# Fitting a nanobody to a 2'-5' RNA ligase

The starting design is a 122-residue nanobody (VHH) that sits with all three of its binding loops, the CDRs, against strands and loops of the 2'-5' RNA ligase from Aquabacterium sp. Every structure and change in binding described here is computed, not measured.

Target sequence: MSQGALFGSDDTPPVEELFFALMPPAPAAQALTRLALELRERHGLQGKPLDEDRFHLSLHGLGQYAGLPPDLVSRAREAAATVESAPVEVSLDQAMSYGNPRERHPIVLATLVPSAGLLELHRRLGRALAHAGLGRHLTRSLSPHVSLAYVHRVLPQEAVTPVAWTATEFTLVHSFPGLHRHTHLGRWPLRG

Starting design: EVQLQASGGGLVQAGGSLRLSCAASGSGGLIISMAWYRQSPGKERELVAKSTPLGTELADSVKGRFTISNDAAKNTVDLQMNSLKPEDTAVYYCNAEIAKFSKFGTRKSDVWGQGTQVTVSS

The predicted pose of the binder on its target:
């Protein structure tokens, strides 16, 4: 009997998640990997970094489902198409862990001073989602962060060399958390 | 959880100096700012000094006499108190403003340390 079959996990439909995010470009993703490895070495951590195509800065979640509702993706795409914004500066320089320290939990890179452009994009996207009937998912405030790895040890907050990039698009991500898989259902430019 | 430990209080004559220290430990949130407050008997707790990523703030009554500094490597904030007056007598409290993460949101809250008594004699 496999470990998964004991708890009925084989009979449970996969959880699907939909969210909007900023994806770091390749140089920034490589810098995030290097930082995760440096933190791992410096603190004796035991988690490997996420794959570089999994790094993301979440803007708004649209919920978790056992199968996406039929019109969710089309409404999200329509909302995203109405958003106009200049390119957005991202700079993250605070490393820390959060969550239950007795369980596997994330290490993140975050910022204390989000750019005005990032905050404005979050607000505009939130309004567009509300107009598309998806307002129940809105987050009132953004705490920008990127998960680097999952570990079992507490990492107190520390300042690190910033990882930064200019976001020129935002992405609708379809996630299967139990399968560690992301697909992208749309990208929208930030031109200004 | 983030916890704060304050130290350094005591008794000093007017004109003297003291240094208070506050150390943050634990995890579970992003420390946005650290501050010192004080409370005299019969009065409300008041801000003395605050350190944020954008700089420091000092109450008018202590400008020129007190300095706040932080050590990000140790997650500590210190209050150097010079030219102390009897009016500075109070219990001093360390405070941290915390942003607690969730996947798509944040919640702000305050964490307080134990008070430390400062007494300035005439």
């Amino acid at each position: 009997m496999s470990q998964g079959a004991l708890f009925g996990s084989d009979d449970t439909p996969p959880v699907e998640e939909l969210f909007f995010a900023l994806m770091p470009p390749a140089p920034a993703a490589q810098a995030l990997t290097r930082l995760a490895l440096e933190l791992r070495e410096r603190h004796g951590l035991q988690g490997k970094p996420l794959d570089e195509d999994r790094f993301h800065l979440s803007l708004h979640g649209l919920g978790q489902y056992a199968g996406l509702p039929p019109d969710l993706v089309s409404r999200a795409r329509e909302a995203a198409a109405t958003v106009e914004s200049a390119p957005v500066e991202v700079s993250l320089d605070q490393a820390m862990s959060y969550g239950n320290p007795r369980e596997r939990h994330p290490i993140v890179l975050a910022t204390l001073v989000p750019s005005a452009g990032l905050l404005e994009l979050h607000r505009r996207l939130g309004r567009a989602l509300a107009h598309a009937g998806l307002g129940r998912h809105l987050t009132r405030s953004l705490s920008p962060h990127v998960s680097l790895a999952y570990v079992h040890r507490v990492l107190p907050q520390e300042a690190v060399t910033p990882v930064a990039w200019t976001a020129t698009e935002f992405t609708l991500v379809h996630s299967f958390p139990g399968l560690h898989r992301h697909t992208h259902l749309g990208r929208w430019p930030l031109r200004g | 959880e983030v916890q704060l430990q304050a130290s350094g209080g005591g008794l000093v004559q007017a004109g003297g100096s003291l240094r208070l220290s506050c150390a943050a430990s634990g995890s579970g949130g992003l420390i946005i700012s650290m501050a010192w407050y004080r409370q005299s008997p019969g009065k409300e707790r008041e801000l003395v000094a605050k350190s944020t990523p954008l700089g420091t703030e000092l109450a008018d009554s202590v400008k020129g006499r007190f300095t706040i500094s932080n050590d990000a490597a140790k997650n500590t904030v210190d209050l150097q108190m010079n030219s102390l007056k009897p009016e500075d007598t109070a219990v001093y409290y360390c405070n941290a403003e915390i942003a607690k993460f969730s996947k798509f949101g944040t919640r702000k809250s305050d964490v307080w340390g134990q008070g430390t008594q400062v007494t300035v004699s005439s």

Residues are numbered sequentially along each chain, not by an antibody scheme. In CDR1, Leu30 lies against the target's Gln94, Met96, Leu112 and Gln157, while Pro53 and Leu54 of CDR2 meet the target loop carrying Val113. In CDR3, Phe101 covers a patch around target Met96 and Tyr98, Lys103 pairs with target Glu17, and Phe104 rests beside target Phe19 and His60.

Each candidate is made from, and compared with, the best design so far, called the parent.

## 1. Binder position 29

With tyrosine in place of Gly29, predicted affinity slips. This CDR1 glycine only grazes the target's Met96 and Gln157, and the candidate cannot be placed on the target with confidence. The loop may need glycine's small size or backbone freedom. The starting design remains the parent.

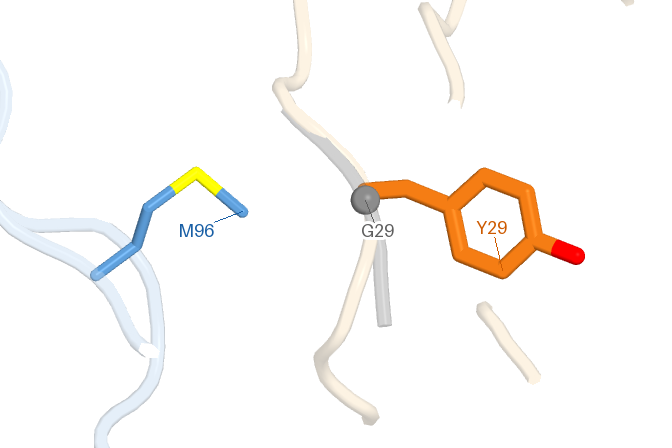
Tyrosine (orange) in place of Gly29 (gray), with the target's Met96 (blue). Only one of the repeated predictions is pictured each time, with dashes for its possible hydrogen bonds; the text goes by what most predictions agree on, which may be fewer bonds.

## 2. Binder position 103

This candidate has aspartate in place of Lys103 and is predicted to bind more weakly than the parent. The CDR3 lysine lies along target Glu17 and forms a salt bridge with it. No reliable structure emerges for the candidate, but reversing the charge probably turns attraction into repulsion. Lys103 stays.

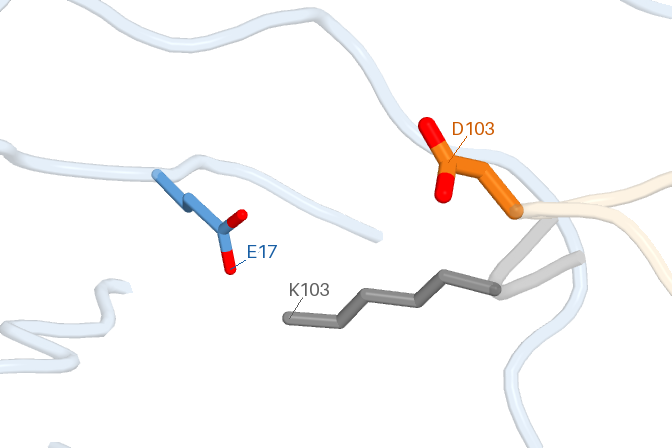
Aspartate in place of Lys103, with the target's Glu17.

## 3. Binder position 101

Given leucine in place of Phe101, the binder is expected to bind the target better. The phenylalanine ring touches target Met96, Tyr98, Ala110, Ser143 and His145, whereas leucine keeps only Met96 and Tyr98. The contacts alone do not explain the gain, though a smaller hydrophobic side chain may let CDR3 settle with less strain. This candidate becomes the parent.

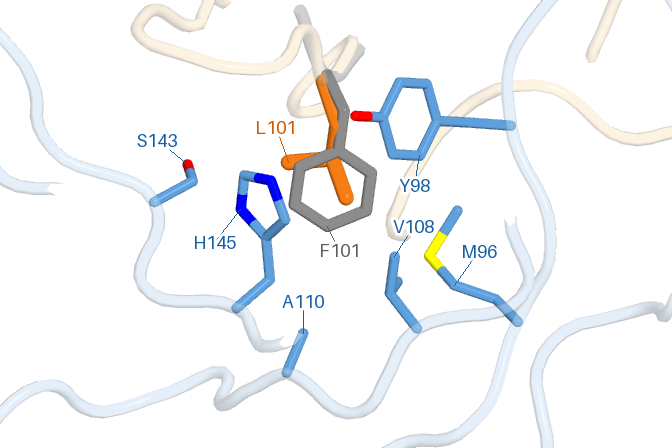
Leucine in place of Phe101, with the target's Met96, Tyr98, Ala110, Ser143 and His145.

## 4. Binder position 32

For lysine in place of Ile32, computed binding improves relative to the parent. The CDR1 isoleucine hardly reaches target Leu112, while lysine hydrogen-bonds to that residue's backbone. The gain plausibly comes from a long side chain bringing a donor to a main-chain carbonyl, a polar partner that even a hydrophobic residue offers. Lys32 is carried forward.

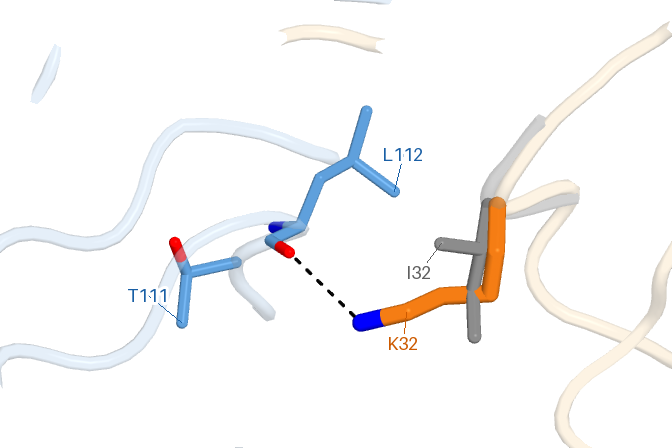
Lysine in place of Ile32, with the target's Thr111 and Leu112.

## 5. Binder positions 102 and 106

With glycine in place of Ser102 and serine in place of Thr106, predicted affinity is roughly preserved. The backbone of Ser102 hydrogen-bonds to target His145, whereas glycine merely brushes Tyr98 and His145. Further along CDR3, threonine's packing against target Ser141 and Ser143 gives way to a hydrogen bond from the Ser106 backbone to Ser141. A loss and a gain may cancel, or both may matter little. The parent is unchanged.

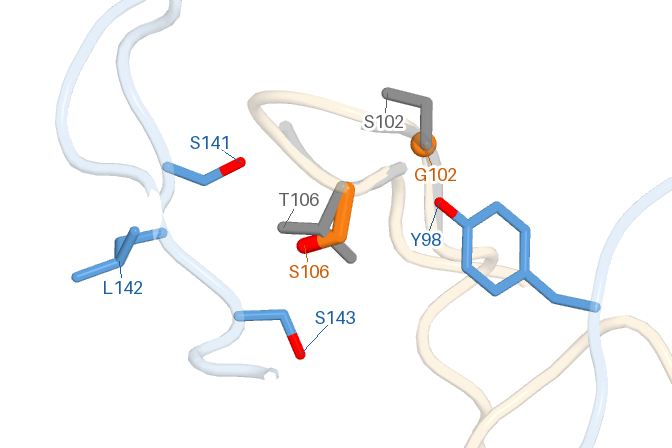
Glycine in place of Ser102 and serine in place of Thr106, with the target's Tyr98, Ser141 and Ser143.

## 6. Binder position 30

This candidate has asparagine in place of Leu30 and is predicted to bind far more weakly than the parent. Leucine nestles among target Gln94, Met96, Leu112 and Gln157, and with asparagine the binder finds no convincing placement. The two side chains are similar in size, so the likely problem is a polar amide where Met96 and Leu112 favor hydrocarbon. Leu30 stays.

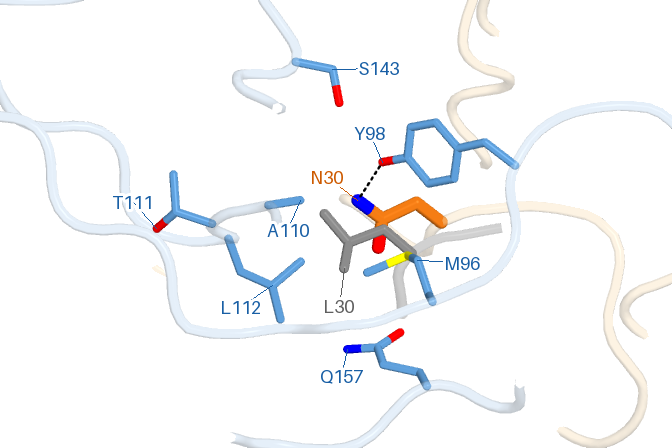
Asparagine in place of Leu30, with the target's Met96, Ala110, Leu112 and Gln157.

## 7. Binder position 104

Given leucine in place of Phe104, the binder is expected to bind far worse. The CDR3 ring spreads over target Glu17, Phe19, Ser58, His60 and Gly61, and the residue's backbone hydrogen-bonds to target Thr139. Leucine only skims Gly61 and Thr139, and the bond from binder Ser102 to target His145 also disappears. A broad, flat ring appears both to fill this site and to steady the surrounding loop. Phe104 is retained.

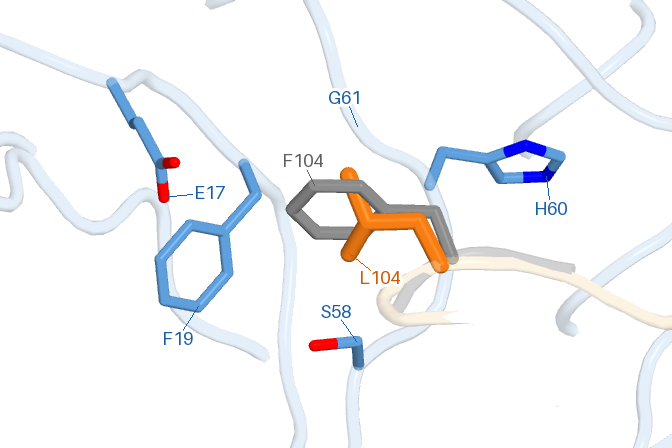
Leucine in place of Phe104, with the target's Glu17, Phe19, Ser58, His60 and Gly61.

## 8. Binder position 101

For isoleucine in place of Leu101, modelled binding deteriorates. Isoleucine keeps the contacts with target Met96 and Tyr98 and adds His145, but the binder's neighboring Ser102 loses its backbone hydrogen bond to that histidine. Isoleucine branches closer to the main chain than leucine, which may nudge CDR3 out of position. The parent keeps leucine.

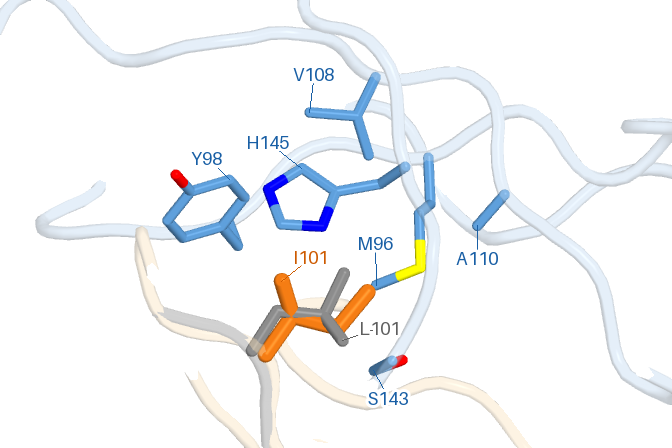
Isoleucine in place of Leu101, with the target's Met96, Tyr98 and His145.

## 9. Binder positions 58 and 106

With tyrosine in place of Leu58 and serine in place of Thr106, predicted affinity climbs. Position 58, in CDR2, makes no lasting target contact before or after. In CDR3, serine hydrogen-bonds to target Ser141 and Ser143, where threonine simply rested against them.

A small hydroxyl side chain suits this polar patch, but Ser106 also appears in candidate 5 without a net gain, and Tyr58 could act indirectly. Neither edit can take the credit alone, and both are carried forward.

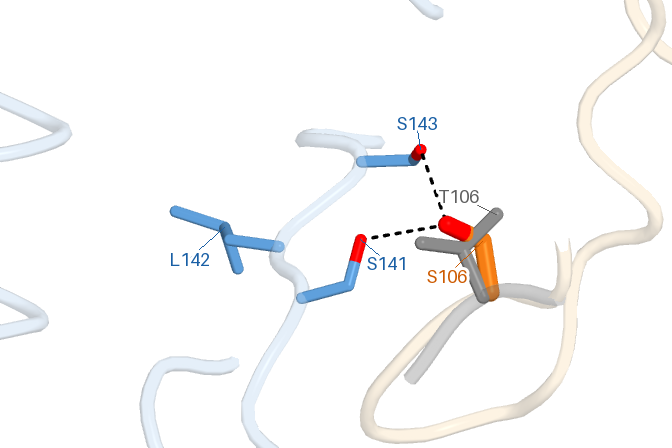
Serine in place of Thr106, with the target's Ser141, Leu142 and Ser143.

## 10. Binder position 101

This candidate has tryptophan in place of Leu101 and is predicted to bind far more weakly than the parent. Leucine fits against target Met96 and Tyr98, while the tryptophan version yields no dependable bound structure. Since leucine also outperforms phenylalanine, the site probably has limited room. The edit is dropped.

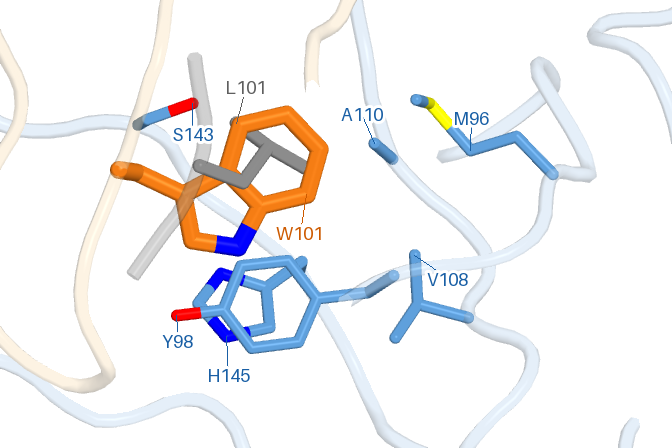
Tryptophan in place of Leu101, with the target's Met96, Tyr98, Val108 and Ala110.

## 11. Binder positions 27 and 102

Given arginine in place of Ser27 and aspartate in place of Ser102, the binder is expected to bind worse. In CDR1, serine's hydrogen bond to target Ser97 is exchanged for arginine's packing against target Pro101 and Val154. In CDR3, aspartate keeps the backbone bond to target His145 and adds a salt bridge with target Arg140.

Nearby contacts shift too. Binder Lys103 gains packing against target Glu17 and a backbone bond to Tyr98, and binder Ser106 bonds to target Ser141 through both backbones. Phe104, however, loses its hold on target His60 and Thr139. The losses may outweigh the new contacts, although the effects of the two edits cannot be separated. Neither is kept.

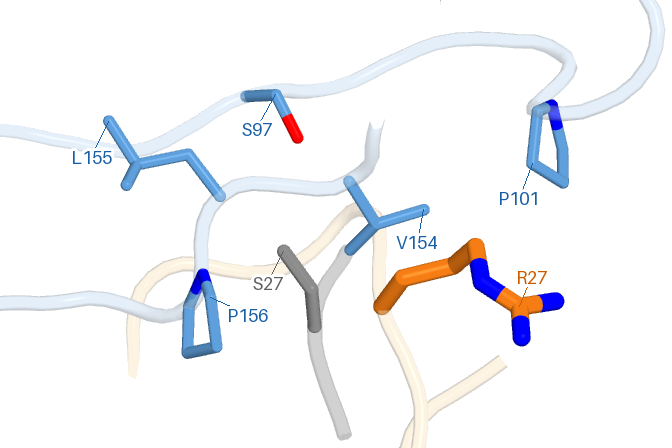
Arginine in place of Ser27, with the target's Ser97, Pro101 and Val154.

## 12. Binder position 54

For phenylalanine in place of Leu54, computed binding is essentially unchanged. In the current parent this CDR2 leucine no longer touches the target consistently, whereas phenylalanine reaches target Val113. That hydrophobic contact seems to add little, and Leu54 stays.

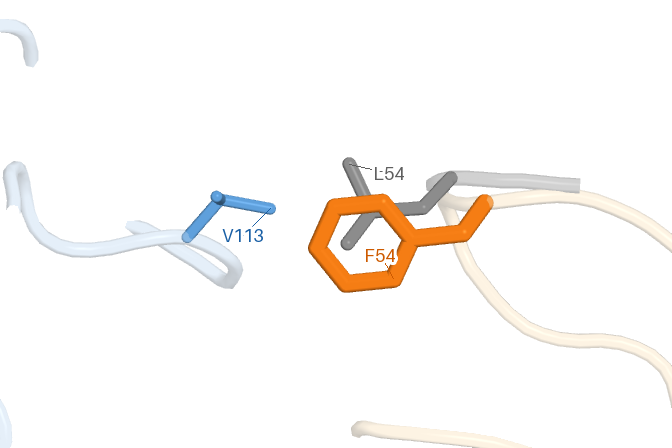
Phenylalanine in place of Leu54, with the target's Val113.

## 13. Binder position 53

With alanine in place of Pro53, predicted affinity holds about level. Proline leans on target Leu112 and Val113, and the smaller alanine reaches only Leu112. As in candidate 12, contact between CDR2 and Val113 appears to matter little. The parent stands.

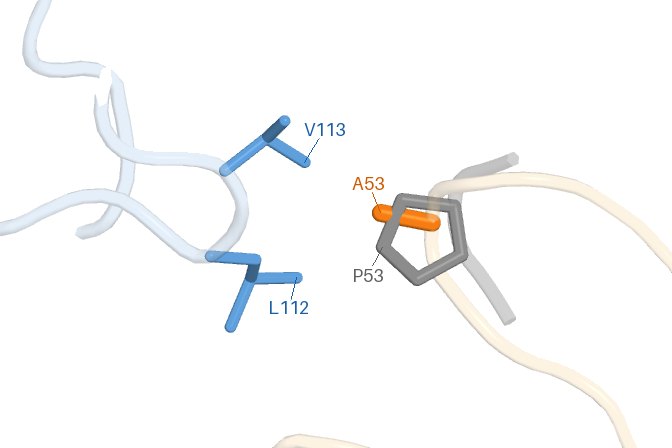
Alanine in place of Pro53, with the target's Leu112 and Val113.

## 14. Binder positions 27 and 30

This candidate has arginine in place of Ser27 and serine in place of Leu30, and is predicted to bind far more weakly. In the parent's CDR1, Ser27 hydrogen-bonds to target Ser97, and Leu30 sits among target Gln94, Met96, Ala110, Leu112 and Gln157. The candidate's position on the target is uncertain. Lost hydrophobic packing would echo candidate 6, but Arg27 also appears in the weaker candidate 11 and may contribute. Both edits are dropped.

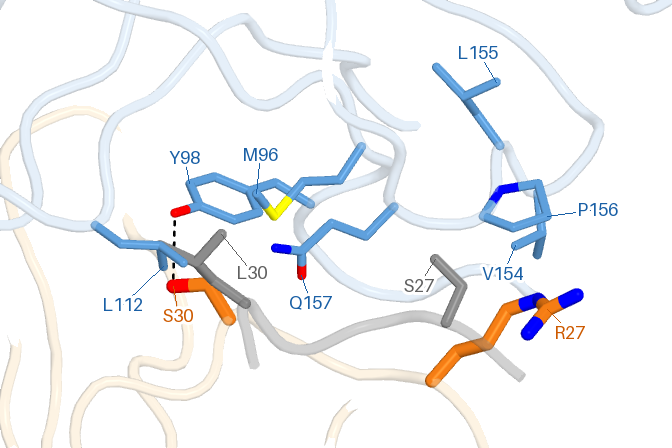
Arginine in place of Ser27 and serine in place of Leu30, with the target's Met96, Leu112, Val154 and Gln157.

## 15. Binder positions 31 and 101

Given proline in place of Ile31 and phenylalanine in place of Leu101, the binder is expected to bind far worse. In the parent, the Ile31 backbone hydrogen-bonds to target Gln157, and Leu101 meets target Met96 and Tyr98. No trustworthy complex emerges after the edits. Proline restricts the backbone and lacks an amide hydrogen, so it may disturb CDR1, while phenylalanine undoes the favorable edit of candidate 3. Their shares of the loss are unknown, and neither is kept.

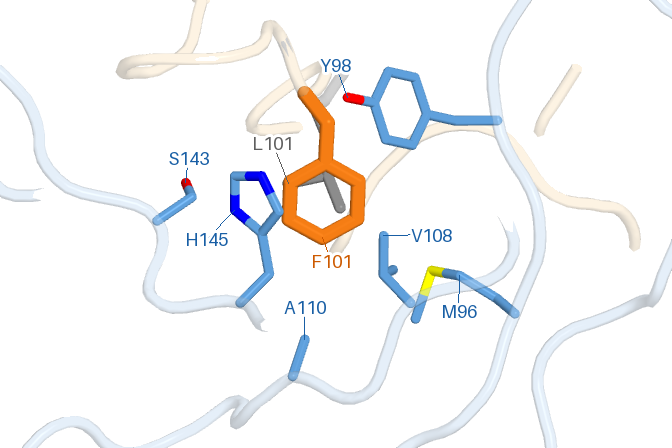
Phenylalanine in place of Leu101, with the target's Met96, Tyr98 and His145.

## The final design and what the target favors

The best design overall is candidate 9: EVQLQASGGGLVQAGGSLRLSCAASGSGGLIKSMAWYRQSPGKERELVAKSTPLGTEYADSVKGRFTISNDAAKNTVDLQMNSLKPEDTAVYYCNAEIAKLSKFGSRKSDVWGQGTQVTVSS

It carries lysine in place of Ile32, tyrosine in place of Leu58, leucine in place of Phe101 and serine in place of Thr106. It is predicted to bind far better than the starting design, with moderate confidence in the modelled interface.

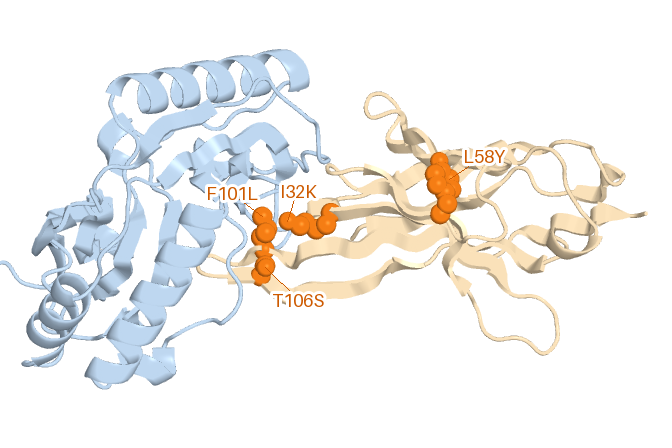
The final complex, with the target pale blue, the binder pale orange and the side chains that differ from the start as orange spheres.

The predictions favor an interface carried by CDR1 and CDR3, with hydrophobic side chains matched to their sites. These are leucine at binder position 30 against target Met96 and Leu112, leucine at 101 against target Met96 and Tyr98, and phenylalanine at 104 against target Phe19 and His60.

Around this core, they favor lysine at 103 opposite target Glu17 and lysine at 32 reaching the backbone of target Leu112. Binder Ser106 is favored together with Tyr58, and the hydrogen bonds made by binder Ser27, Ile31 and Ser102 seem worth preserving. Positions 53 and 54 tolerate the edits tried.

The predictions argue against a polar side chain at binder position 30, bulk at 29, aromatic rings or branching near the backbone at 101, a negative charge at 103 and loss of the ring at 104. On this target, predicted binding appears to depend more on how well these side chains fit than on how many contacts they make.